Substitutions in a minibinder directed at an acyl carrier protein

The target is an acyl carrier protein from Hyphomicrobiales, or possibly one domain of it. Its binding site combines a helical face, where hydrophobic side chains lie between charged ones, with an adjoining loop-rich stretch bearing aromatic, acidic and proline residues.

Target sequence: MNFADYLEQVCAAIAVLWPTRRGVTPERFICFGADSLGVDGDDAVDLLMHLRKRFGTSFEQFPYDRYFGPEAGPPLGFLWKWLTGRPLEKLTVRDLARYMWNERQSLGH

Starting sequence of the 89-residue minibinder: MSERERRRRLRLLRRAVRRLRGLRAMRRIPSSFLDAIERRGERRLNSSDALEIFMQKQRRTLVERVARSEEERREIREVFAEFFRELRA

Predicted complex (target, then binder):
């Protein structure tokens, strides 16, 4: 299986949880970004748990803090510092699949 | 899932949060943040995968966004390492 086939499978798996009219494409942003899937907080945990169950990715080294906000709403002032001090980075479906693929290759599969 | 296993996971979660509250690095964040970790973690006791993903996210957040020294990072990592070790046992 090559990456293109793997990416297609990851897109399909995400679409099960987030069936959108515009579809789940490699270019769609997961959380932060224009026209994103809007996946954050509990939704992010659910997504990664779903992908872990289906593809075996541990996500142990995944940089959660770069892409997703805090789990629970802290006081407004703290949330503002969180967002403006080190803003969230964009993560596409392709980027996520690449992370998963690279973790898979590092395990010798 | 058995009620015994659910109570075991709850004890593990509560112990990890109690250990985090005692760390110097946690003085820099609102106590409500750790309360939220405990509350939301309790919602995931029925699935070890979900609880593990949730706690991996919290570890990353605290290590990368709250800790300011390698010593503080090691302290936080140790709390989570024990949690994951016992969860997987």
């Amino acid at each position: 299986m090559n990456f293109a086939d793997y990416l297609e499978q990851v897109c399909a798996a995400i679409a099960v949880l987030w069936p959108t009219r515009r579809g789940v494409t490699p270019e769609r942003f997961i959380c932060f970004g224009a026209d994103s899937l809007g996946v954050d907080g509990d939704d992010a945990v659910d997504l990664l748990m779903h992908l872990r169950k289906r593809f075996g990715t541990s996500f142990e080294q995944f940089p959660y803090d770069r892409y997703f906000g805090p789990e629970a709403g802290p006081p407004l002032g703290f949330l503002w510092k969180w967002l403006t001090g080190r803003p969230l980075e964009k993560l596409t479906v392709r980027d996520l699949a690449r992370y998963m693929w690279n973790e898979r290759q590092s395990l010798g599969h | 899932m058995s009620e015994r296993e659910r109570r075991r996971r709850l004890r593990l979660l509560r112990r990890a949060v109690r250990r985090l509250r005692g760390l110097r690095a946690m003085r820099r964040i609102p106590s409500s943040f750790l309360d939220a970790i405990e509350r939301r973690g309790e919602r995931r006791l029925n699935s070890s995968d979900a609880l593990e993903i949730f706690m991996q996210k919290q570890r990353r957040t605290l290590v990368e966004r709250v800790a300011r020294s390698e010593e503080e990072r090691r302290e936080i990592r140790e709390v989570f390492a024990e949690f994951f070790r016992e969860l997987r046992a």

All structures here are computer models, and every effect on binding is predicted from them rather than measured. Each mutant is compared with its parent, the best design up to that point.

I53V+Q58K, in the binder's fourth helix, is predicted to weaken binding greatly. In the parent, Ile53 sits among target Val45, Leu48, Met49, Arg52 and Phe59, while Gln58 only grazes target Glu71. The mutant cannot be placed reliably on the target. Valine may underfill this largely hydrophobic pocket, but the effects of the two substitutions cannot be separated.

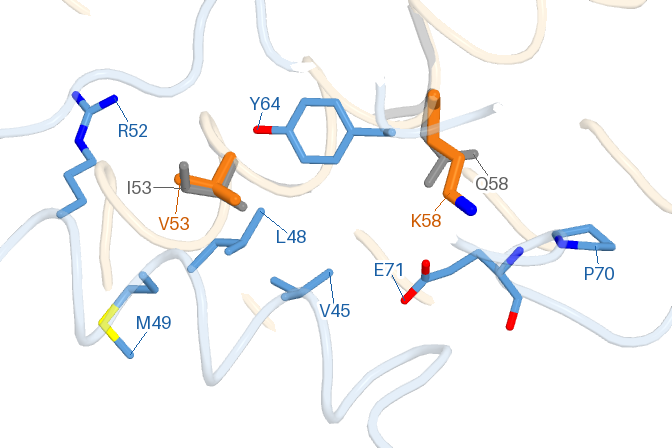
I53V+Q58K overlaid on the parent's pose near target Val45, Met49 and Glu71, with old side chains in gray, new ones in orange and target residues in blue. Only one of the repeated predictions is pictured each time, with dashes for its possible hydrogen bonds; the text counts only contacts that most of the models share.

R40Y, in the third helix, is predicted to stabilize the complex substantially. Arg40 forms a salt bridge with target Asp42 and lies against Glu71 and Ala72, whereas the tyrosine rests on Asp42 and Glu71. A ring may offer a better packing surface here, and the salt bridge may be dispensable because binder Arg44 also pairs with Asp42. This mutant becomes the parent.

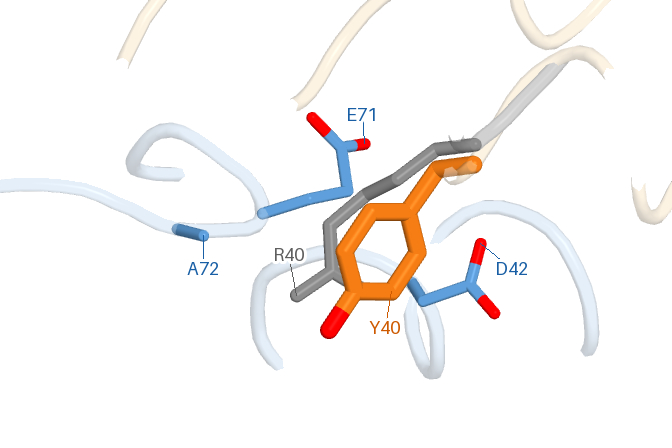
R40Y with target Asp42, Glu71 and Ala72.

Q58M, in the fourth helix, is predicted to destabilize the complex severely. In the current parent, Gln58 hydrogen-bonds to target Glu71, which a methionine side chain cannot do. Loss of that bond is a plausible cause, although the mutant gives no dependable model in which to check it.

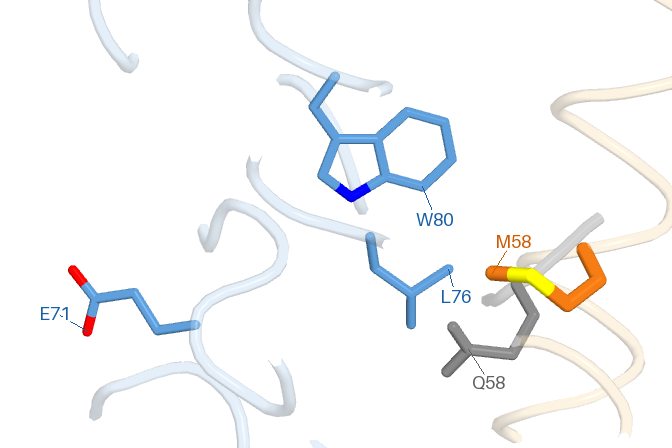
Q58M with target Glu71, Leu76 and Trp80.

Farther along that helix, E64L is predicted to weaken binding sharply. Leucine preserves the glutamate's contact with target Asp65 and its backbone hydrogen bond to target Arg86, and it removes a negative charge from beside Asp65. Binder Arg65 loses contact with target Trp80, but the contacts do not readily explain so large an effect.

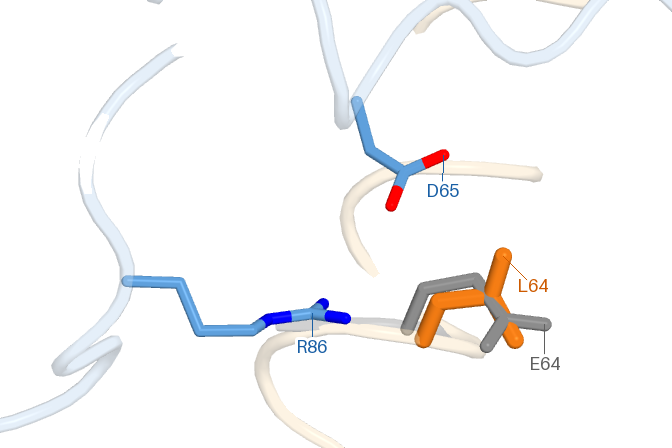
E64L with target Asp65 and Arg86.

K57F, also in the fourth helix, is predicted to destabilize the complex greatly. Lys57 lies along target Tyr64, donates a hydrogen bond to the Gly69 backbone and forms a salt bridge with Glu71. Phenylalanine meets target Tyr64 and Phe68 but makes neither polar interaction. Aromatic packing appears to be a poor exchange for the amino group, even with new salt bridges elsewhere.

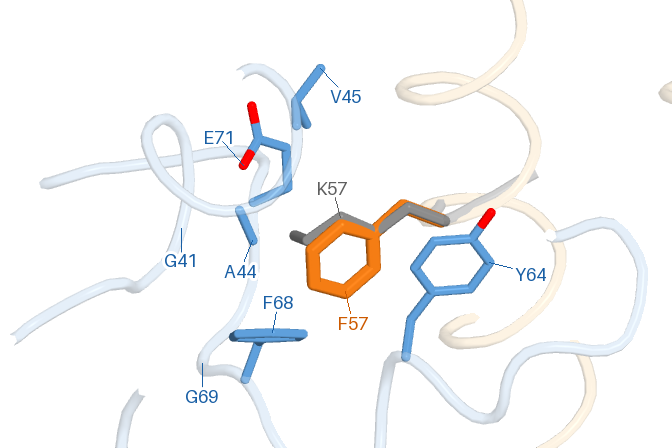
K57F among target Tyr64, Phe68, Gly69 and Glu71.

One turn away, R60H is predicted to strengthen binding. Both side chains lie against target Pro63, Tyr64 and Asp65, but histidine replaces the salt bridge to Asp65 with a hydrogen bond. Binder Arg65 now pairs with that aspartate, and binder Thr61 also touches it, suggesting that a shorter polar residue lets its neighbors share the carboxylate. R60H is carried forward.

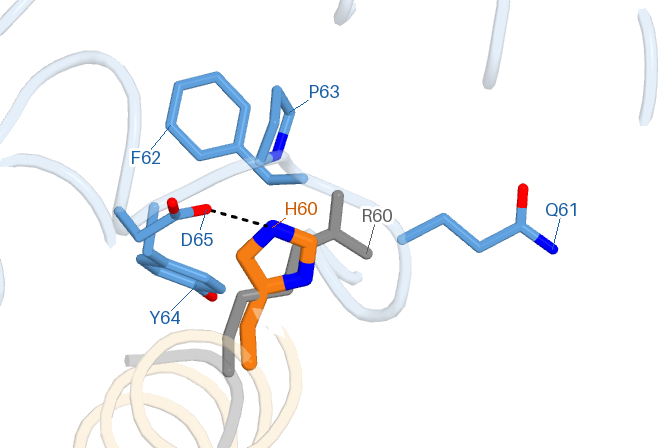
R60H beside target Pro63, Tyr64 and Asp65.

The fourth-helix pair E64Y+R65I is predicted to weaken binding. Tyr64 of the binder hardly reaches target Asp65, while Ile65 contacts target Asp65, Trp80, Leu83 and Thr84. The hydrogen bonds made from both positions disappear, as does the salt bridge to Asp65. The added hydrophobic contact seems not to repay these losses, though neither substitution can be blamed alone.

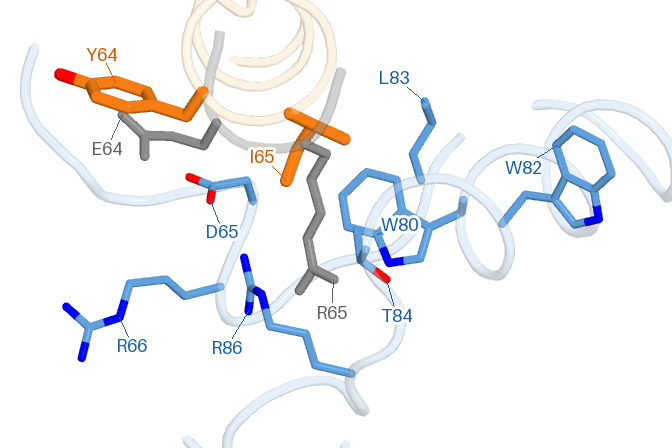
E64Y+R65I with target Asp65, Trp80, Leu83, Thr84 and Arg86.

In the third helix, Y40N is predicted to destabilize the complex. Asparagine keeps the tyrosine's contact with target Glu71 but not that with Asp42, and binder Arg44 loses its salt bridge to Asp42. This supports the idea that the larger ring is useful because it spans both acidic residues, and Tyr40 stays.

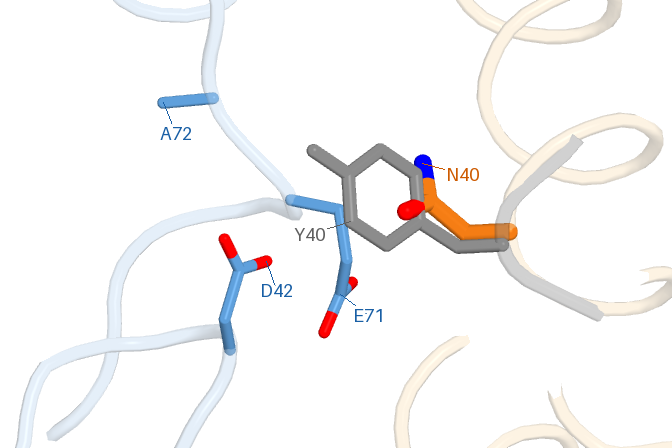
Y40N with target Asp42, Glu71 and Ala72.

D49Y+R59M, in the fourth helix, is predicted to weaken binding severely. In the parent, Asp49 forms a salt bridge with target Arg52, and Arg59 hydrogen-bonds to the backbone of target Glu60. No reliable arrangement emerges for the mutant. Removing both charged groups probably costs these interactions, but the share of each is unknown.

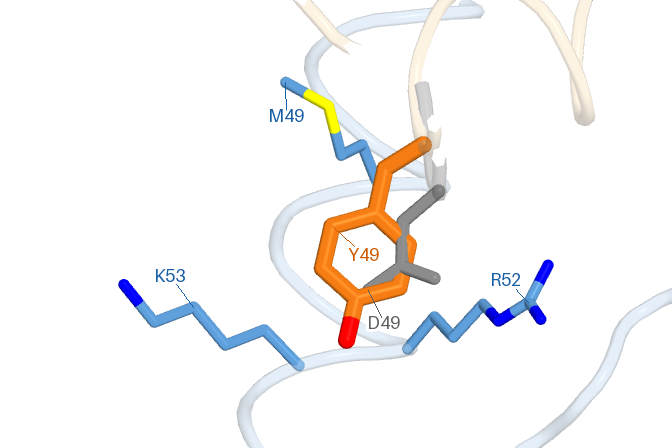
D49Y beside target Met49, Arg52 and Lys53.

In the same helix, Q56F+T61N is predicted to stabilize the complex. Phe56 gives up the glutamine's hydrogen bond to target Tyr64, stays against Glu60 and Tyr64, and adds contact with Phe59. Where Thr61 simply touched target Asp65, Asn61 hydrogen-bonds to its backbone and rests on target Trp82. Binder Ile53 also gains contact with target Leu48. The benefit may come from placing a ring among aromatic neighbors, from the new backbone bond, or from both. Both substitutions pass into the parent.

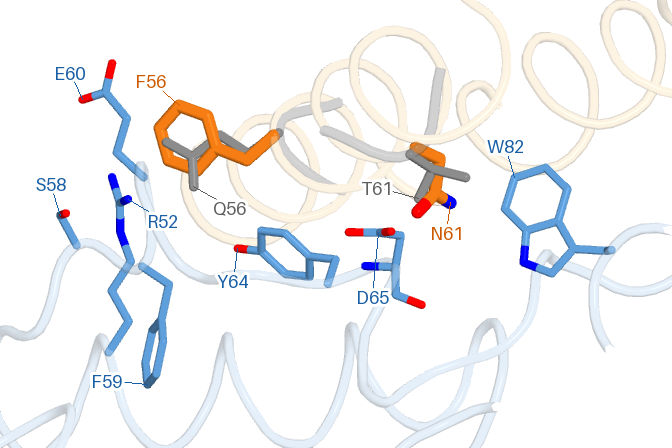
Q56F+T61N with target Phe59, Glu60, Tyr64, Asp65 and Trp82.

I53W is predicted to destabilize the complex greatly. The parent's isoleucine occupies the pocket lined by target Val45, Leu48, Met49, Arg52 and Phe59, and with tryptophan the binder has no well-defined placement. The indole is probably too bulky. Together with the earlier valine-containing mutant, this suggests a pocket that is selective for size and shape.

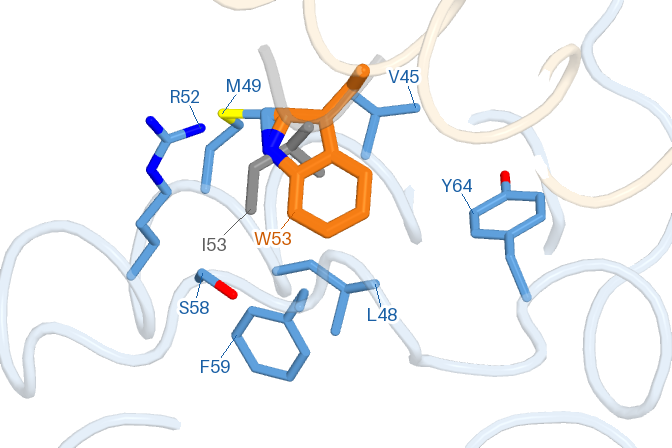
I53W among target Val45, Leu48, Met49, Arg52 and Phe59.

At the adjacent position, E52G is predicted to weaken binding sharply. Glu52 lies against target Arg52 and forms a salt bridge with it. Glycine has no side chain to do either and tends to loosen helices. Both effects could contribute, but the mutant's bound geometry is too uncertain to tell.

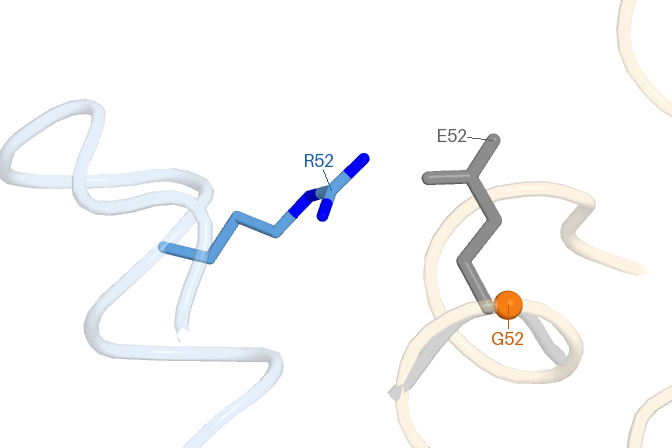
E52G overlaid on the parent's pose, with target Arg52.

H60N is predicted to leave binding essentially unchanged. Like histidine, asparagine contacts target Pro63, Tyr64 and Asp65 and hydrogen-bonds to Asp65. It adds bonds to the backbone of Tyr64 and Asp65, while binder Asn61 loses its own bond to the Asp65 backbone. The gains and losses may cancel, and the parent keeps His60.

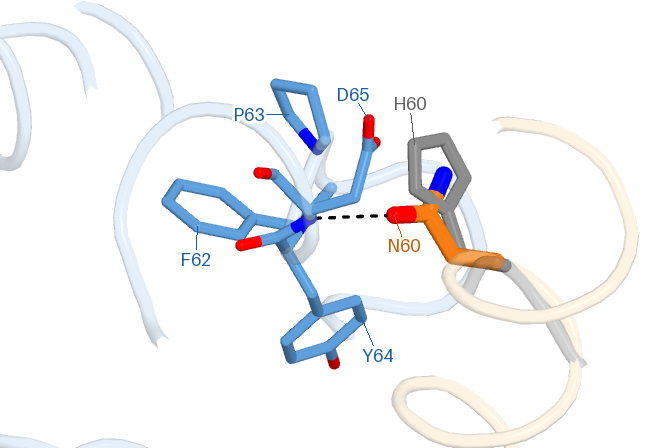
H60N beside target Phe62, Pro63, Tyr64 and Asp65.

A50V, early in the fourth helix, is predicted to destabilize the complex substantially. Valine touches target Met49 just as alanine does, but binder Arg44 no longer rests on target Val45, and binder Asp49 loses its packing against target Arg52 and Lys53. The branched side chain may hold this part of the binder away from the target helix.

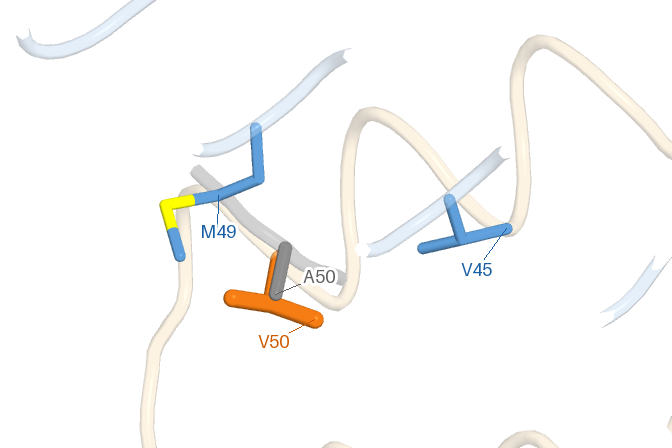
A50V with target Val45 and Met49.

K57L is predicted to weaken binding greatly. Leucine contacts target Tyr64 and Pro70 but lacks the lysine's bonds to Gly69 and Glu71, and the hydrogen bond from binder Gln58 to Glu71 also disappears. As with phenylalanine, a nonpolar side chain seems unable to satisfy the backbone carbonyl and carboxylate at this spot.

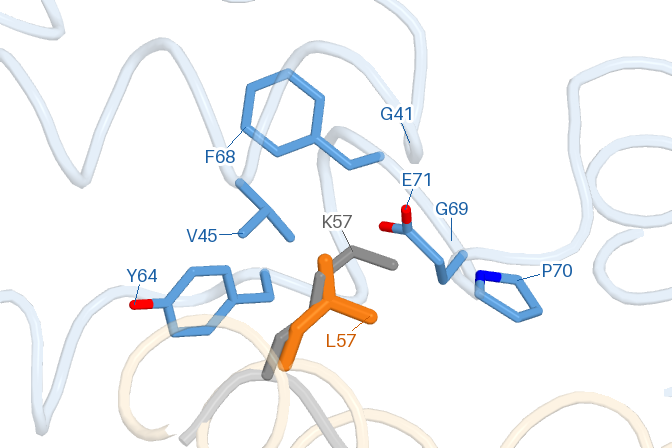
K57L among target Tyr64, Gly69, Pro70 and Glu71.

With A50G, the predicted stability of the complex is about the same. Glycine only brushes target Val45 and Met49, and binder Ile53 also loses contact with Met49. Given the valine result, staying small appears to matter more here than the alanine's packing against Met49. Ala50 is retained.

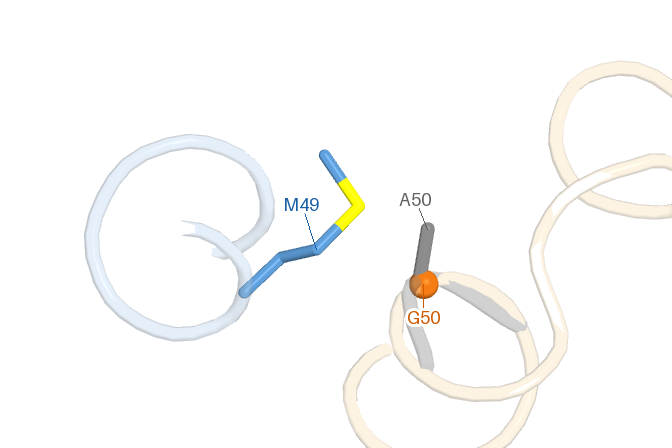
A50G beside target Met49.

A36H+H60Y, spanning the third and fourth helices, is predicted to destabilize the complex severely. In the parent, Ala36 scarcely meets target Ala72, while His60 sits against target Pro63, Tyr64 and Asp65. The mutant yields no trustworthy pose. Either larger side chain could crowd the interface, and neither is tested alone.

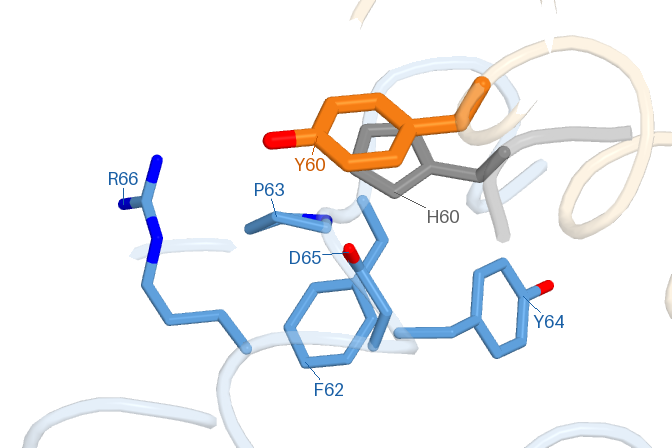
H60Y with target Pro63, Tyr64, Asp65 and Arg66.

D49E+K57A is predicted to weaken binding substantially. Despite keeping the charge, Glu49 loses the aspartate's salt bridge to target Arg52 and only skims Met49, Arg52 and Lys53. Ala57 still touches target Tyr64 but cannot bond to Gly69 or Glu71. The other Lys57 mutants suggest that losing the lysine could suffice, so the cost of D49E remains uncertain.

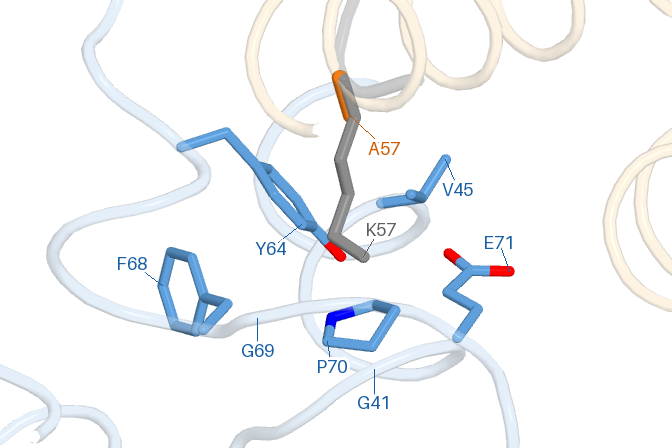
K57A with target Tyr64, Gly69 and Glu71.

E64W is predicted to destabilize the complex greatly. Tryptophan stays against target Asp65, but the backbone hydrogen bond to target Arg86 is lost. Binder Asn61 also loses its hydrogen bond to the Asp65 backbone, and binder Arg65 its salt bridge to that residue. Leucine fared poorly even with the Arg86 bond intact, so the common problem may be replacing glutamate with a hydrophobic residue, for reasons the contacts leave unclear.

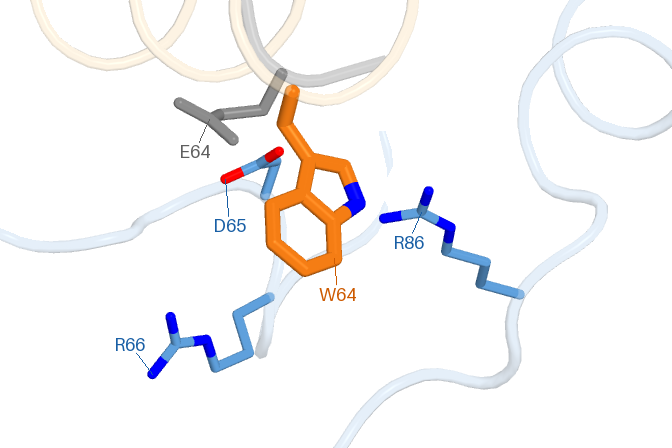
E64W with target Asp65, Arg66 and Arg86.

The best design overall is R40Y+Q56F+R60H+T61N. It is predicted to bind much more strongly than the starting design, and its interface is modelled with confidence.

Final sequence: MSERERRRRLRLLRRAVRRLRGLRAMRRIPSSFLDAIERYGERRLNSSDALEIFMFKQRHNLVERVARSEEERREIREVFAEFFRELRA

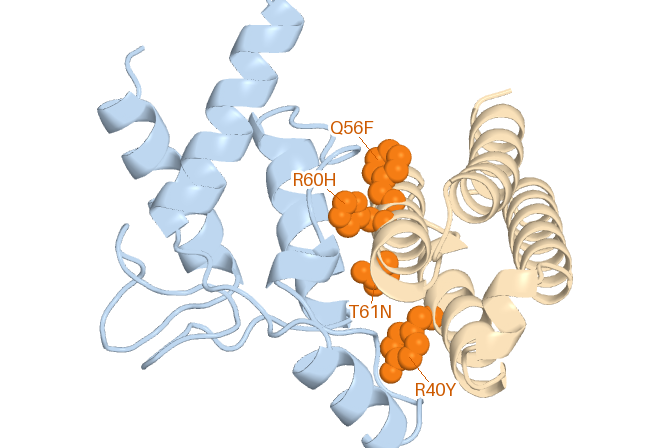
The whole final complex, with the target in pale blue, the binder in pale orange and the side chains that differ from the start as orange spheres.

Against this target, the predictions favor a helix that combines a closely fitted hydrophobic center with polar anchors on either side. At the center, binder Ile53 fills the pocket around target Val45, Leu48, Met49 and Phe59, with alanine or glycine beside it at position 50. Binder Phe54 and Phe56 extend this surface, although the support for Phe56 comes only jointly with Asn61. On the third helix, tyrosine is preferred to arginine or asparagine at position 40, and Arg44 pairs with target Asp42 and Asp46. Binder Ile29, Pro30 and Phe33 cover a patch around target Phe78 in the final model, but no mutant tests them.

Among the polar positions, the predictions favor lysine at 57 for the target's Gly69 backbone and Glu71, glutamine at 58 for Glu71, and Asp49 and Glu52 facing target Arg52, with the evidence for Asp49 coming only from double mutants. Binder Arg59 engages target Glu60. Around target Asp65, they favor a compact hydrogen-bonding residue at binder position 60, either histidine or asparagine, accompanied by Asn61, Glu64 and Arg65. They disfavor added bulk at positions 50 and 53, glycine at 52, and hydrophobic replacements at 57, 58 and 64, even where such a replacement brings new packing or removes an apparent charge repulsion.